Engineer: The target is adenosylmethionine decarboxylase from an unclassified Prasinovirus. The site is a mostly helical surface with adjoining loops and strands, and the binder is an 82-residue minibinder.

Target sequence: MKHLIGLLEDCEIKTIQELDERMTRVAKFCEFTVVSQAFHQFEPFGATGVLVLAESHFSAHTYPEHRKVYLDVFCCSADFDPKKCAKIIEIIFGGKLEWQVVIR

Starting binder: GKESVKEILSNFVDALFELKDDEEFLEELLENEEAAFEIAENIFEEFLEEAGEEDDEEAEEDLEFLYTTFKKMLKKAVEERR

The predicted pose of the binder on its target:
Amino acid sequence: MKHLIGLLEDCEIKTIQELDERMTRVAKFCEFTVVSQAFHQFEPFGATGVLVLAESHFSAHTYPEHRKVYLDVFCCSADFDPKKCAKIIEIIFGGKLEWQVVIR
Amino acid sequence: GKESVKEILSNFVDALFELKDDEEFLEELLENEEAAFEIAENIFEEFLEEAGEEDDEEAEEDLEFLYTTFKKMLKKAVEERR
Repeated sequence: MKHLIGLLEDCEIKTIQELDERMTRVAKFCEFTVVSQAFHQFEPFGATGVLVLAESHFSAHTYPEHRKVYLDVFCCSADFDPKKCAKIIEIIFGGKLEWQVVIR
Repeated sequence: GKESVKEILSNFVDALFELKDDEEFLEELLENEEAAFEIAENIFEEFLEEAGEEDDEEAEEDLEFLYTTFKKMLKKAVEERR
């Protein structure tokens, strides 16, 4: 099973709305099936989001004061392509994604 | 069909990713921003036309979202080089 772990540099996401929009778009383009979701808004800004996928998850935690987003995508689908997913994340979120795949 | 639209979107993602790291494109972006954006727009229009031939309005909206986000990324890159 492939687990994409990433850090976005130069990416400022402050609100649940901004994070939800981007995560949902990534899920659509990666063809993930989202079954539920949870978001939390931090004060004065920053957000954590989790999309529960049919067989795994996509999570992100934003630190806009440091211009960073920590994220991970765990997908049990045989068709999951972490390299393509990383490209999609970088384009949709903006910034520069440093990422790796952990085999589990 | 759905498979053709998926391929159009996937290929557009690849095209944008390659363009943003292309040294010749980045040089043009810094020297002549308008010309660089015209290059990017021509690529976008080709993919948009292909999606339109599939008669898939959602695919066109997805391409527009990607392109809009890409343009913002390029504008930020230019501003940081000032």

How do they meet?

Analyst: Every structure and outcome here is computed, and none is measured in an experiment. The binder uses helices 1 and 4. Its V13, L16, F65, L66 and T69 cover a hydrophobic patch formed by target F29, I88, I91 and I92. Around the patch, binder K6 and K20 pair with target glutamates, while binder D14, E58 and D62 pair with basic residues.

Engineer: Each candidate modifies the working design, the best binder so far. What do the substitutions F17D and K20E do?

Analyst: In helix 1, F17 rests against target K87 and E90, and K20 forms a salt bridge with that glutamate. The candidate comes out behind in the prediction. The pose shifts, both new residues contact target K87, and binder D14 loses its bridge to it. Acids placed near target E90 probably disturb the charge pairing.

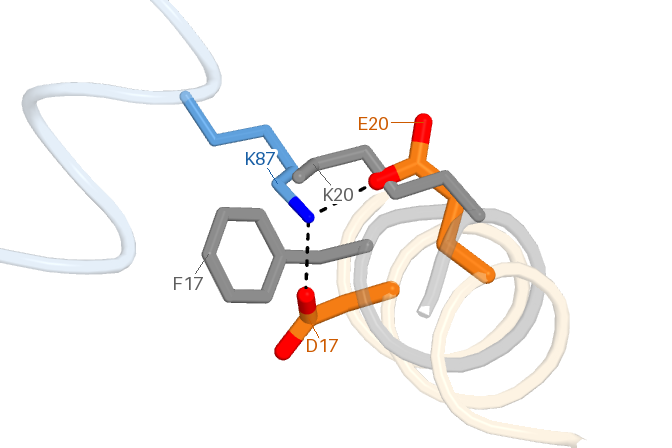
F17D and K20E by target K87, with the old binder laid onto the new pose, old side chains gray, new ones orange and target residues blue. Here and below, any dashes link polar atoms that lie close in one sampled model; only those that persist from model to model count as bonds in the text.

Engineer: What about F17M, K76N and A77I?

Analyst: F17 lies on target K87 and E90. In helix 4, K76 hydrogen-bonds to the backbone of target D10, while A77 has no lasting contact. The modelled interface deteriorates sharply. No reliable pose emerges, so the contacts cannot explain why.

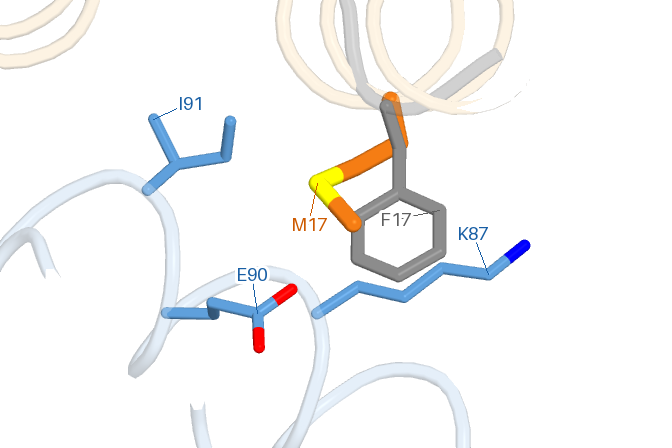
F17M beside target K87, E90 and I91.

Engineer: And V13W with F17Y?

Analyst: V13 sits against target K87 and I88, one turn from binder F17. This pair is far inferior by the score. The binder cannot be placed with confidence; tryptophan may be too bulky for the valine's space.

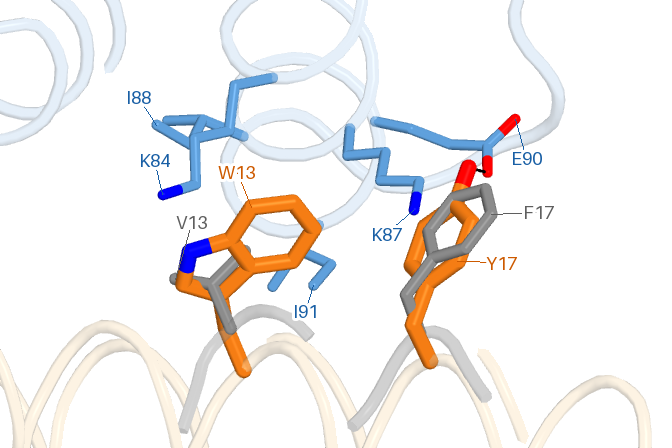
V13W and F17Y near target K87, I88 and E90.

Engineer: How do F17A and K72R fare?

Analyst: F17 still meets target K87 and E90, and K72 in helix 4 has no stable partner. The modelled interface improves, making this the working design. A17 keeps the contact with target K87, R72 remains unengaged, and binder K20 no longer sits near the like-charged target K96. The ring seems dispensable, though neither substitution is isolated.

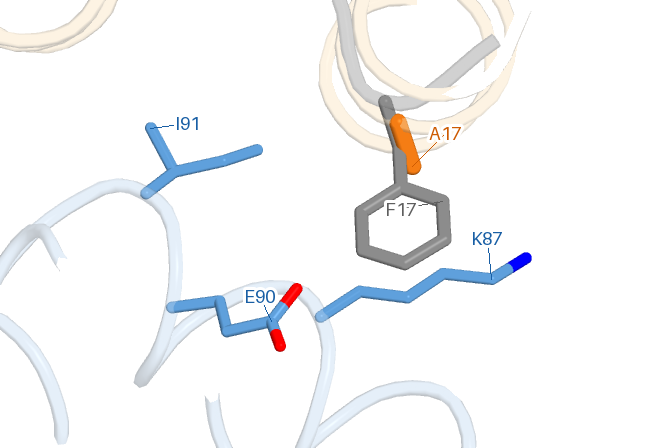
F17A with target K87, E90 and I91.

Engineer: What happens with K20V and D22S?

Analyst: K20 bridges to target E90, while D22 lies in a loop without regular target contact. The candidate falls far behind in the prediction. Its placement is uncertain, but valine cannot form that salt bridge, which plausibly contributes.

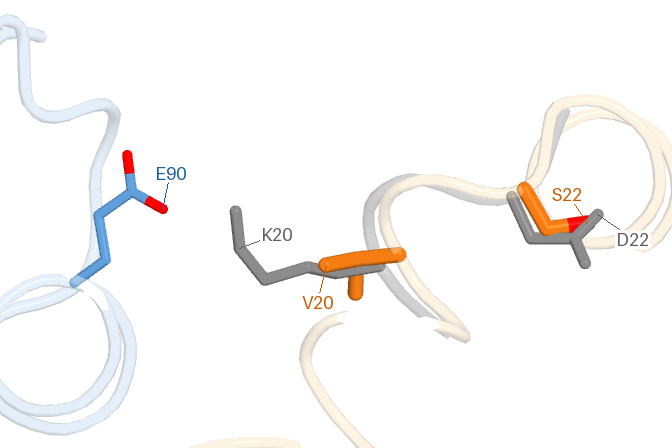
K20V and D22S near target E90, with the variant laid onto the earlier pose.

Engineer: And A17P with K76R?

Analyst: A17 touches target K87, and K76 lies near the positive target R67. By the score, the result is much inferior. There is no dependable pose. Proline lacks the backbone hydrogen a helix needs, so it may distort helix 1.

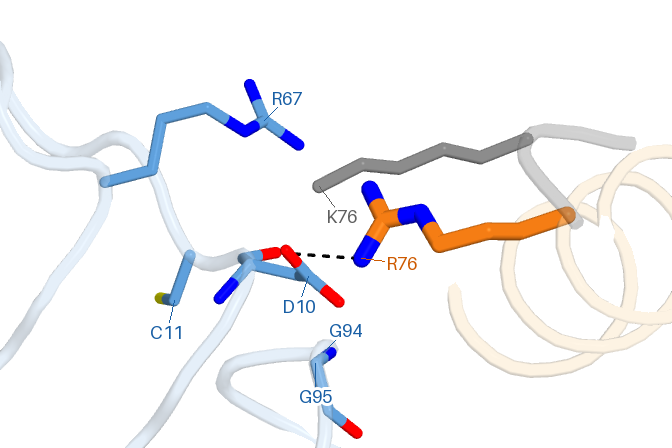
K76R among target D10, R67 and G94.

Engineer: What comes of L9W and L66Y?

Analyst: L9 in helix 1 only grazes target F29, whereas L66 in helix 4 nestles against target F29 and I92. The modelled interface deteriorates greatly, leaving no trustworthy arrangement. Two larger rings could overcrowd the patch.

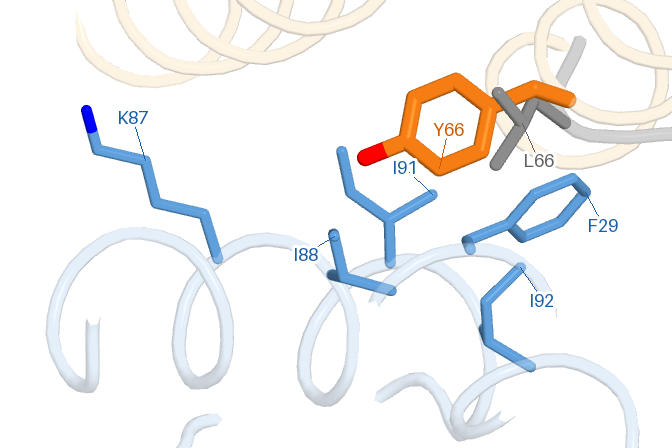
L66Y near target F29, I88, I91 and I92.

Engineer: How about K20G with F65Q?

Analyst: K20 pairs with target E90, and F65 in helix 4 covers target R25 and I92. This comes out far behind in the prediction. The binder adopts a different pose, with G20 disengaged and Q65 against target K84. Losing a salt bridge and a hydrophobic contact together probably unseats it.

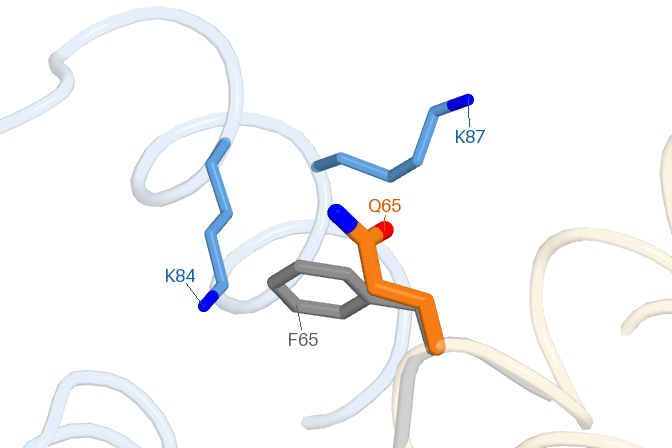
F65Q by target K84 and K87, with the old binder laid onto the new pose.

Engineer: And E58D with D62Y?

Analyst: Both original helix 4 acids bridge to target K28, and D62 also pairs with target R25 and touches target F29. The candidate is greatly inferior by the score. No pose is convincing, perhaps because shortening one acid and removing the other leaves that basic edge poorly matched.

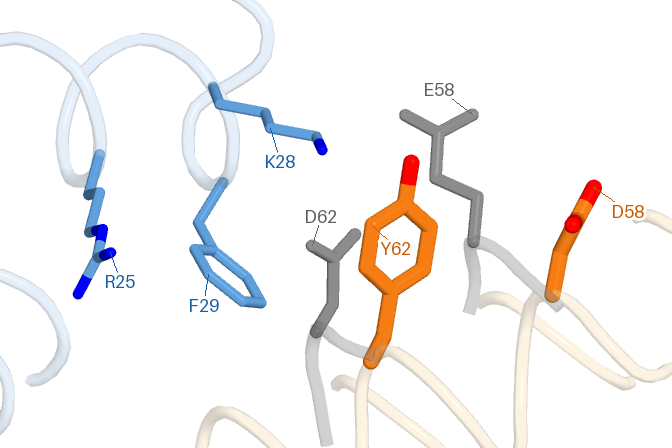
D62Y and E58D beside target R25, K28 and F29.

Engineer: What do K6Y and E58T give?

Analyst: K6 in helix 1 pairs with target E31, and E58 with target K28. The modelled interface deteriorates severely. The binder's position is unresolved, though losing both charge pairs is a reasonable suspect.

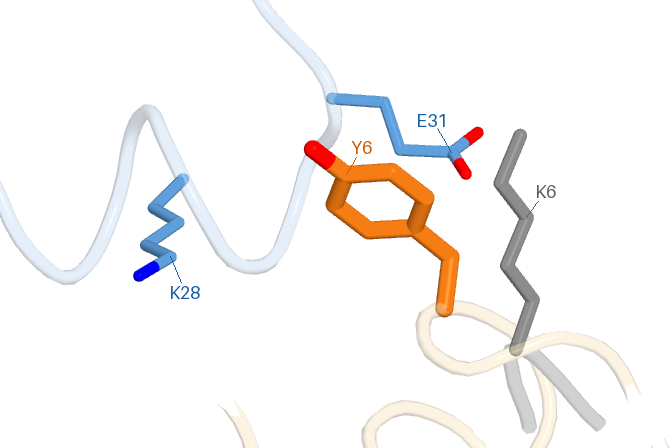
K6Y near target K28 and E31.

Engineer: What about T69A and E80R?

Analyst: Along helix 4, T69 leans on target I92, and E80 bridges to target R67. The pair comes out far ahead in the prediction and becomes the working design. A69 now meets target I91, and R80 forms a salt bridge with target D10, despite lying near target R67. A small, helix-friendly side chain may suit the isoleucines, and the new bridge may help, but their shares cannot be separated.

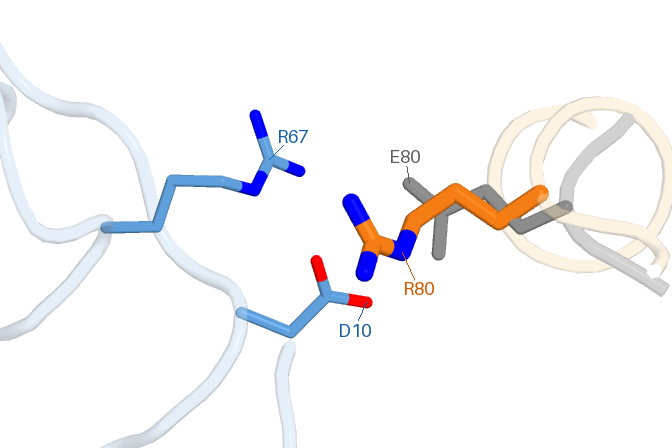
E80R with target D10 and R67.

Engineer: How do K6I and F65A compare?

Analyst: K6 bridges to target E31, and F65 now spans target R25, F29 and I92. They are far inferior by the score. I6 merely brushes target E31, and A65 scarcely reaches target R25, which loses its bridge to binder D62. Alanine probably leaves too much of the patch uncovered.

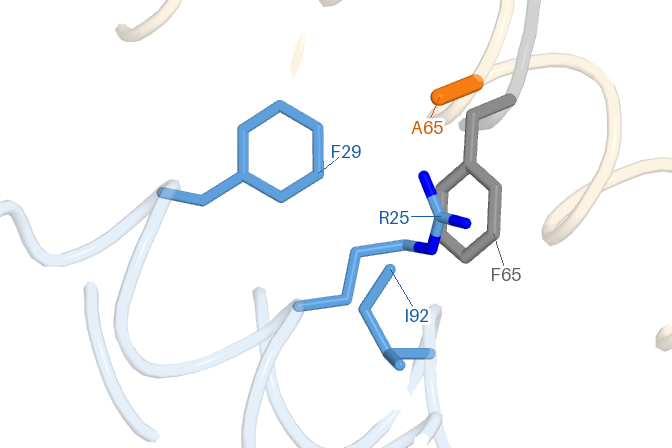
F65A facing target R25, F29 and I92.

Engineer: And A17L with F65R?

Analyst: A17 contacts target K87, while F65 covers the same patch. The prediction puts this candidate far behind. L17 retains its neighbor, but R65 presses against target R25 and gives up target F29 and I92. Charge repulsion and lost hydrophobic packing are likely costs.

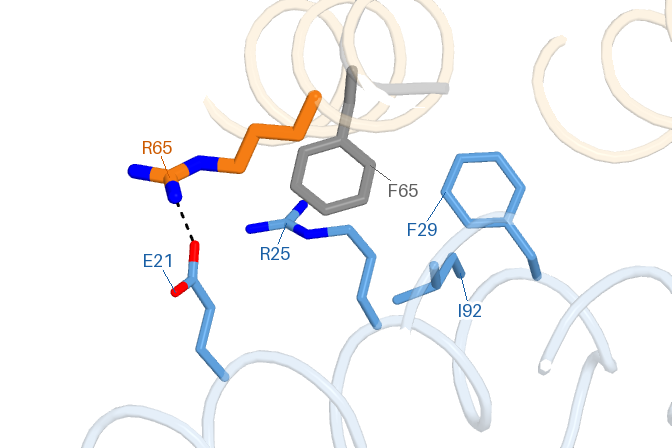
F65R near target R25, F29 and I92.

Engineer: What follows from K6N, E58Y and F65H?

Analyst: K6 and E58 bridge to target E31 and K28 respectively, and F65 lies over the patch. The modelled interface deteriorates heavily. Both bridges vanish, and H65 keeps only target F29. Lost charge pairing and a more polar ring may both matter.

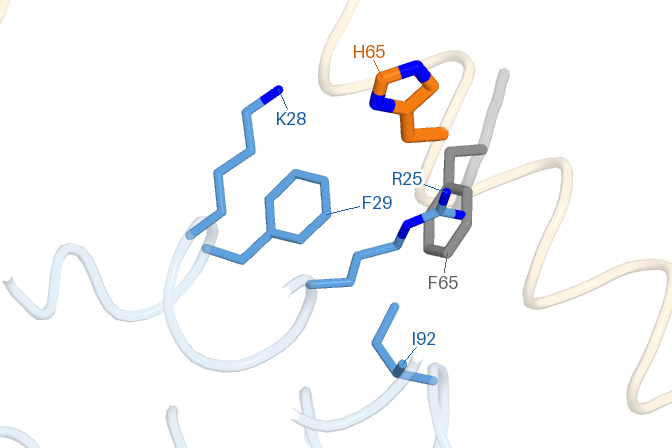
F65H among target R25, K28, F29 and I92.

Engineer: What about S10D, F65I and M73L?

Analyst: S10 in helix 1 hydrogen-bonds to target K84. In helix 4, F65 spans target R25, F29 and I92, and M73 touches target G94. This candidate is superior by the score and is carried forward. Binder D10 makes a salt bridge to target K84, I65 retains target R25 and F29, and L73 stays on target G94. Binder A69 and R72 gain contacts with target I92, although binder D62 loses its bridge to target R25. The new charge pair and rearranged packing could each contribute.

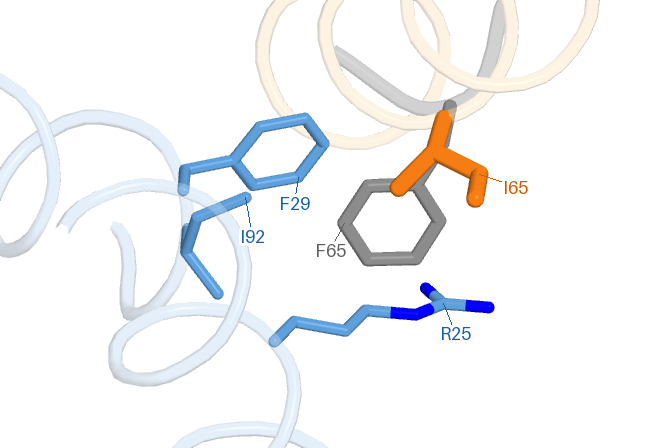
F65I against target R25, F29 and I92.

Engineer: And L9I with E33S?

Analyst: Neither L9 nor E33, in helix 3, consistently contacts the target now. The prediction is about level, so the working design stays. I9 reaches target F29 while binder K76 stops packing against target G94, possibly an even trade.

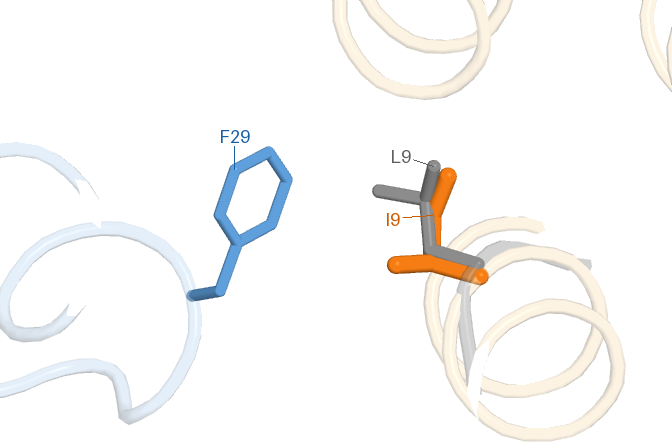
L9I beside target F29.

Engineer: What do E27K and K75R do?

Analyst: E27 in helix 2 and K75 in helix 4 both lack a stable target partner. The modelled interface is essentially unchanged, and neither substitution is kept. The replacements are equally unengaged, which probably explains it.

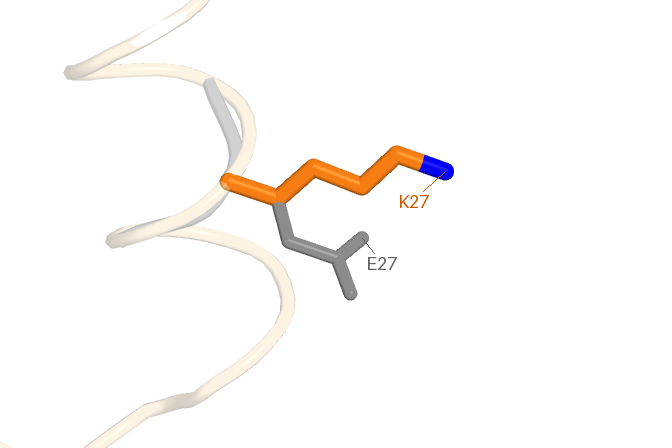
E27K, with no target residue close enough to draw.

Engineer: How about V5E, K6Q and E46K?

Analyst: K6 bridges to target E31; V5 in helix 1 and E46 in helix 3 make no persistent contact. The candidate roughly ties by the score and is not adopted. Q6 still lies against target E31 and hydrogen-bonds to the backbone of target F29, which binder L9 also meets. These contacts may offset the lost bridge.

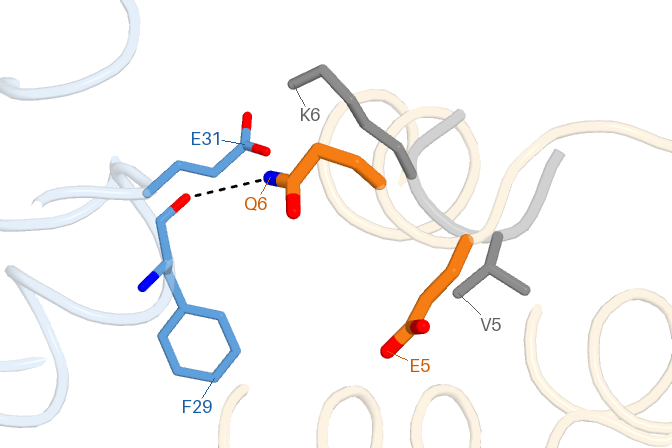
K6Q and V5E near target F29 and E31.

Engineer: And I65M with L66A?

Analyst: Both original residues rest on target F29, and I65 also on target R25. The pair comes out far behind in the prediction. M65 keeps only target R25, A66 still touches target F29, and binder R72 loses its hydrogen bond to target I92. Thinner coverage of the target's aromatic ring is a plausible cause.

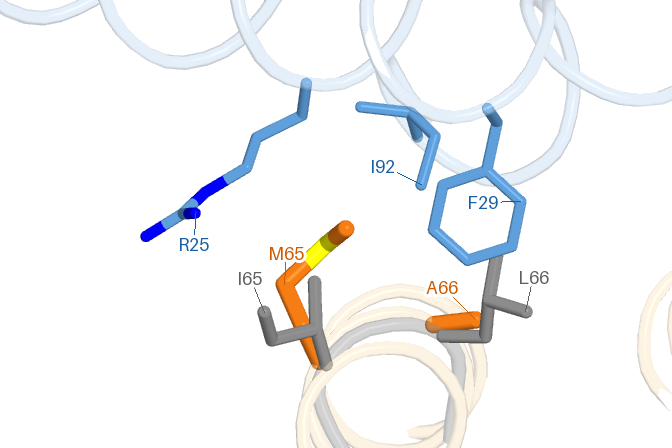
L66A and I65M by target R25, F29 and I92.

Engineer: Which design is best overall?

Analyst: The one carrying F17A, K72R, T69A, E80R, S10D, F65I and M73L. It is far superior to the start by the score, and its interface is predicted with confidence.

Final binder: GKESVKEILDNFVDALAELKDDEEFLEELLENEEAAFEIAENIFEEFLEEAGEEDDEEAEEDLEILYTAFKRLLKKAVERRR

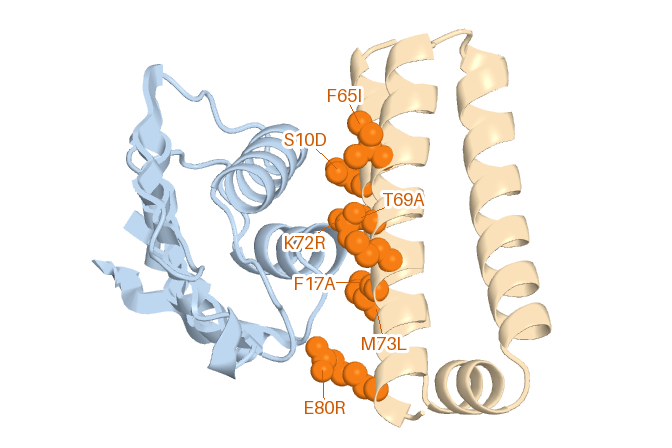
The whole final complex, with the target pale blue, the binder pale orange and side chains that differ from the start as orange spheres.

Engineer: What does this target want from a binder?

Analyst: The predictions favor a nonpolar center of modest side chains. Binder V13 and L16 meet target I88 and I91 respectively, binder I65 and L66 cover target F29, and binder L73 rests on target G94. Alanine suits binder position 17, beside target K87, and position 69, against target I91 and I92.

Around that center they favor complementary charges. Binder D10, D14, D21 and D62 pair with target K84, K87, K96 and K28, in that order, while binder K6, K20 and R80 pair with target E31, E90 and D10. Binder R72 and K76 hydrogen-bond to the target's backbone, and glutamine appears tolerable at binder position 6.

On the binder, they disfavor large aromatics at 9, 13 and 66, proline in helix 1, tiny, polar or positive residues at 65, and removing the charge of K20 or D62. Because the substitutions all come in groups, each of these preferences is an inference.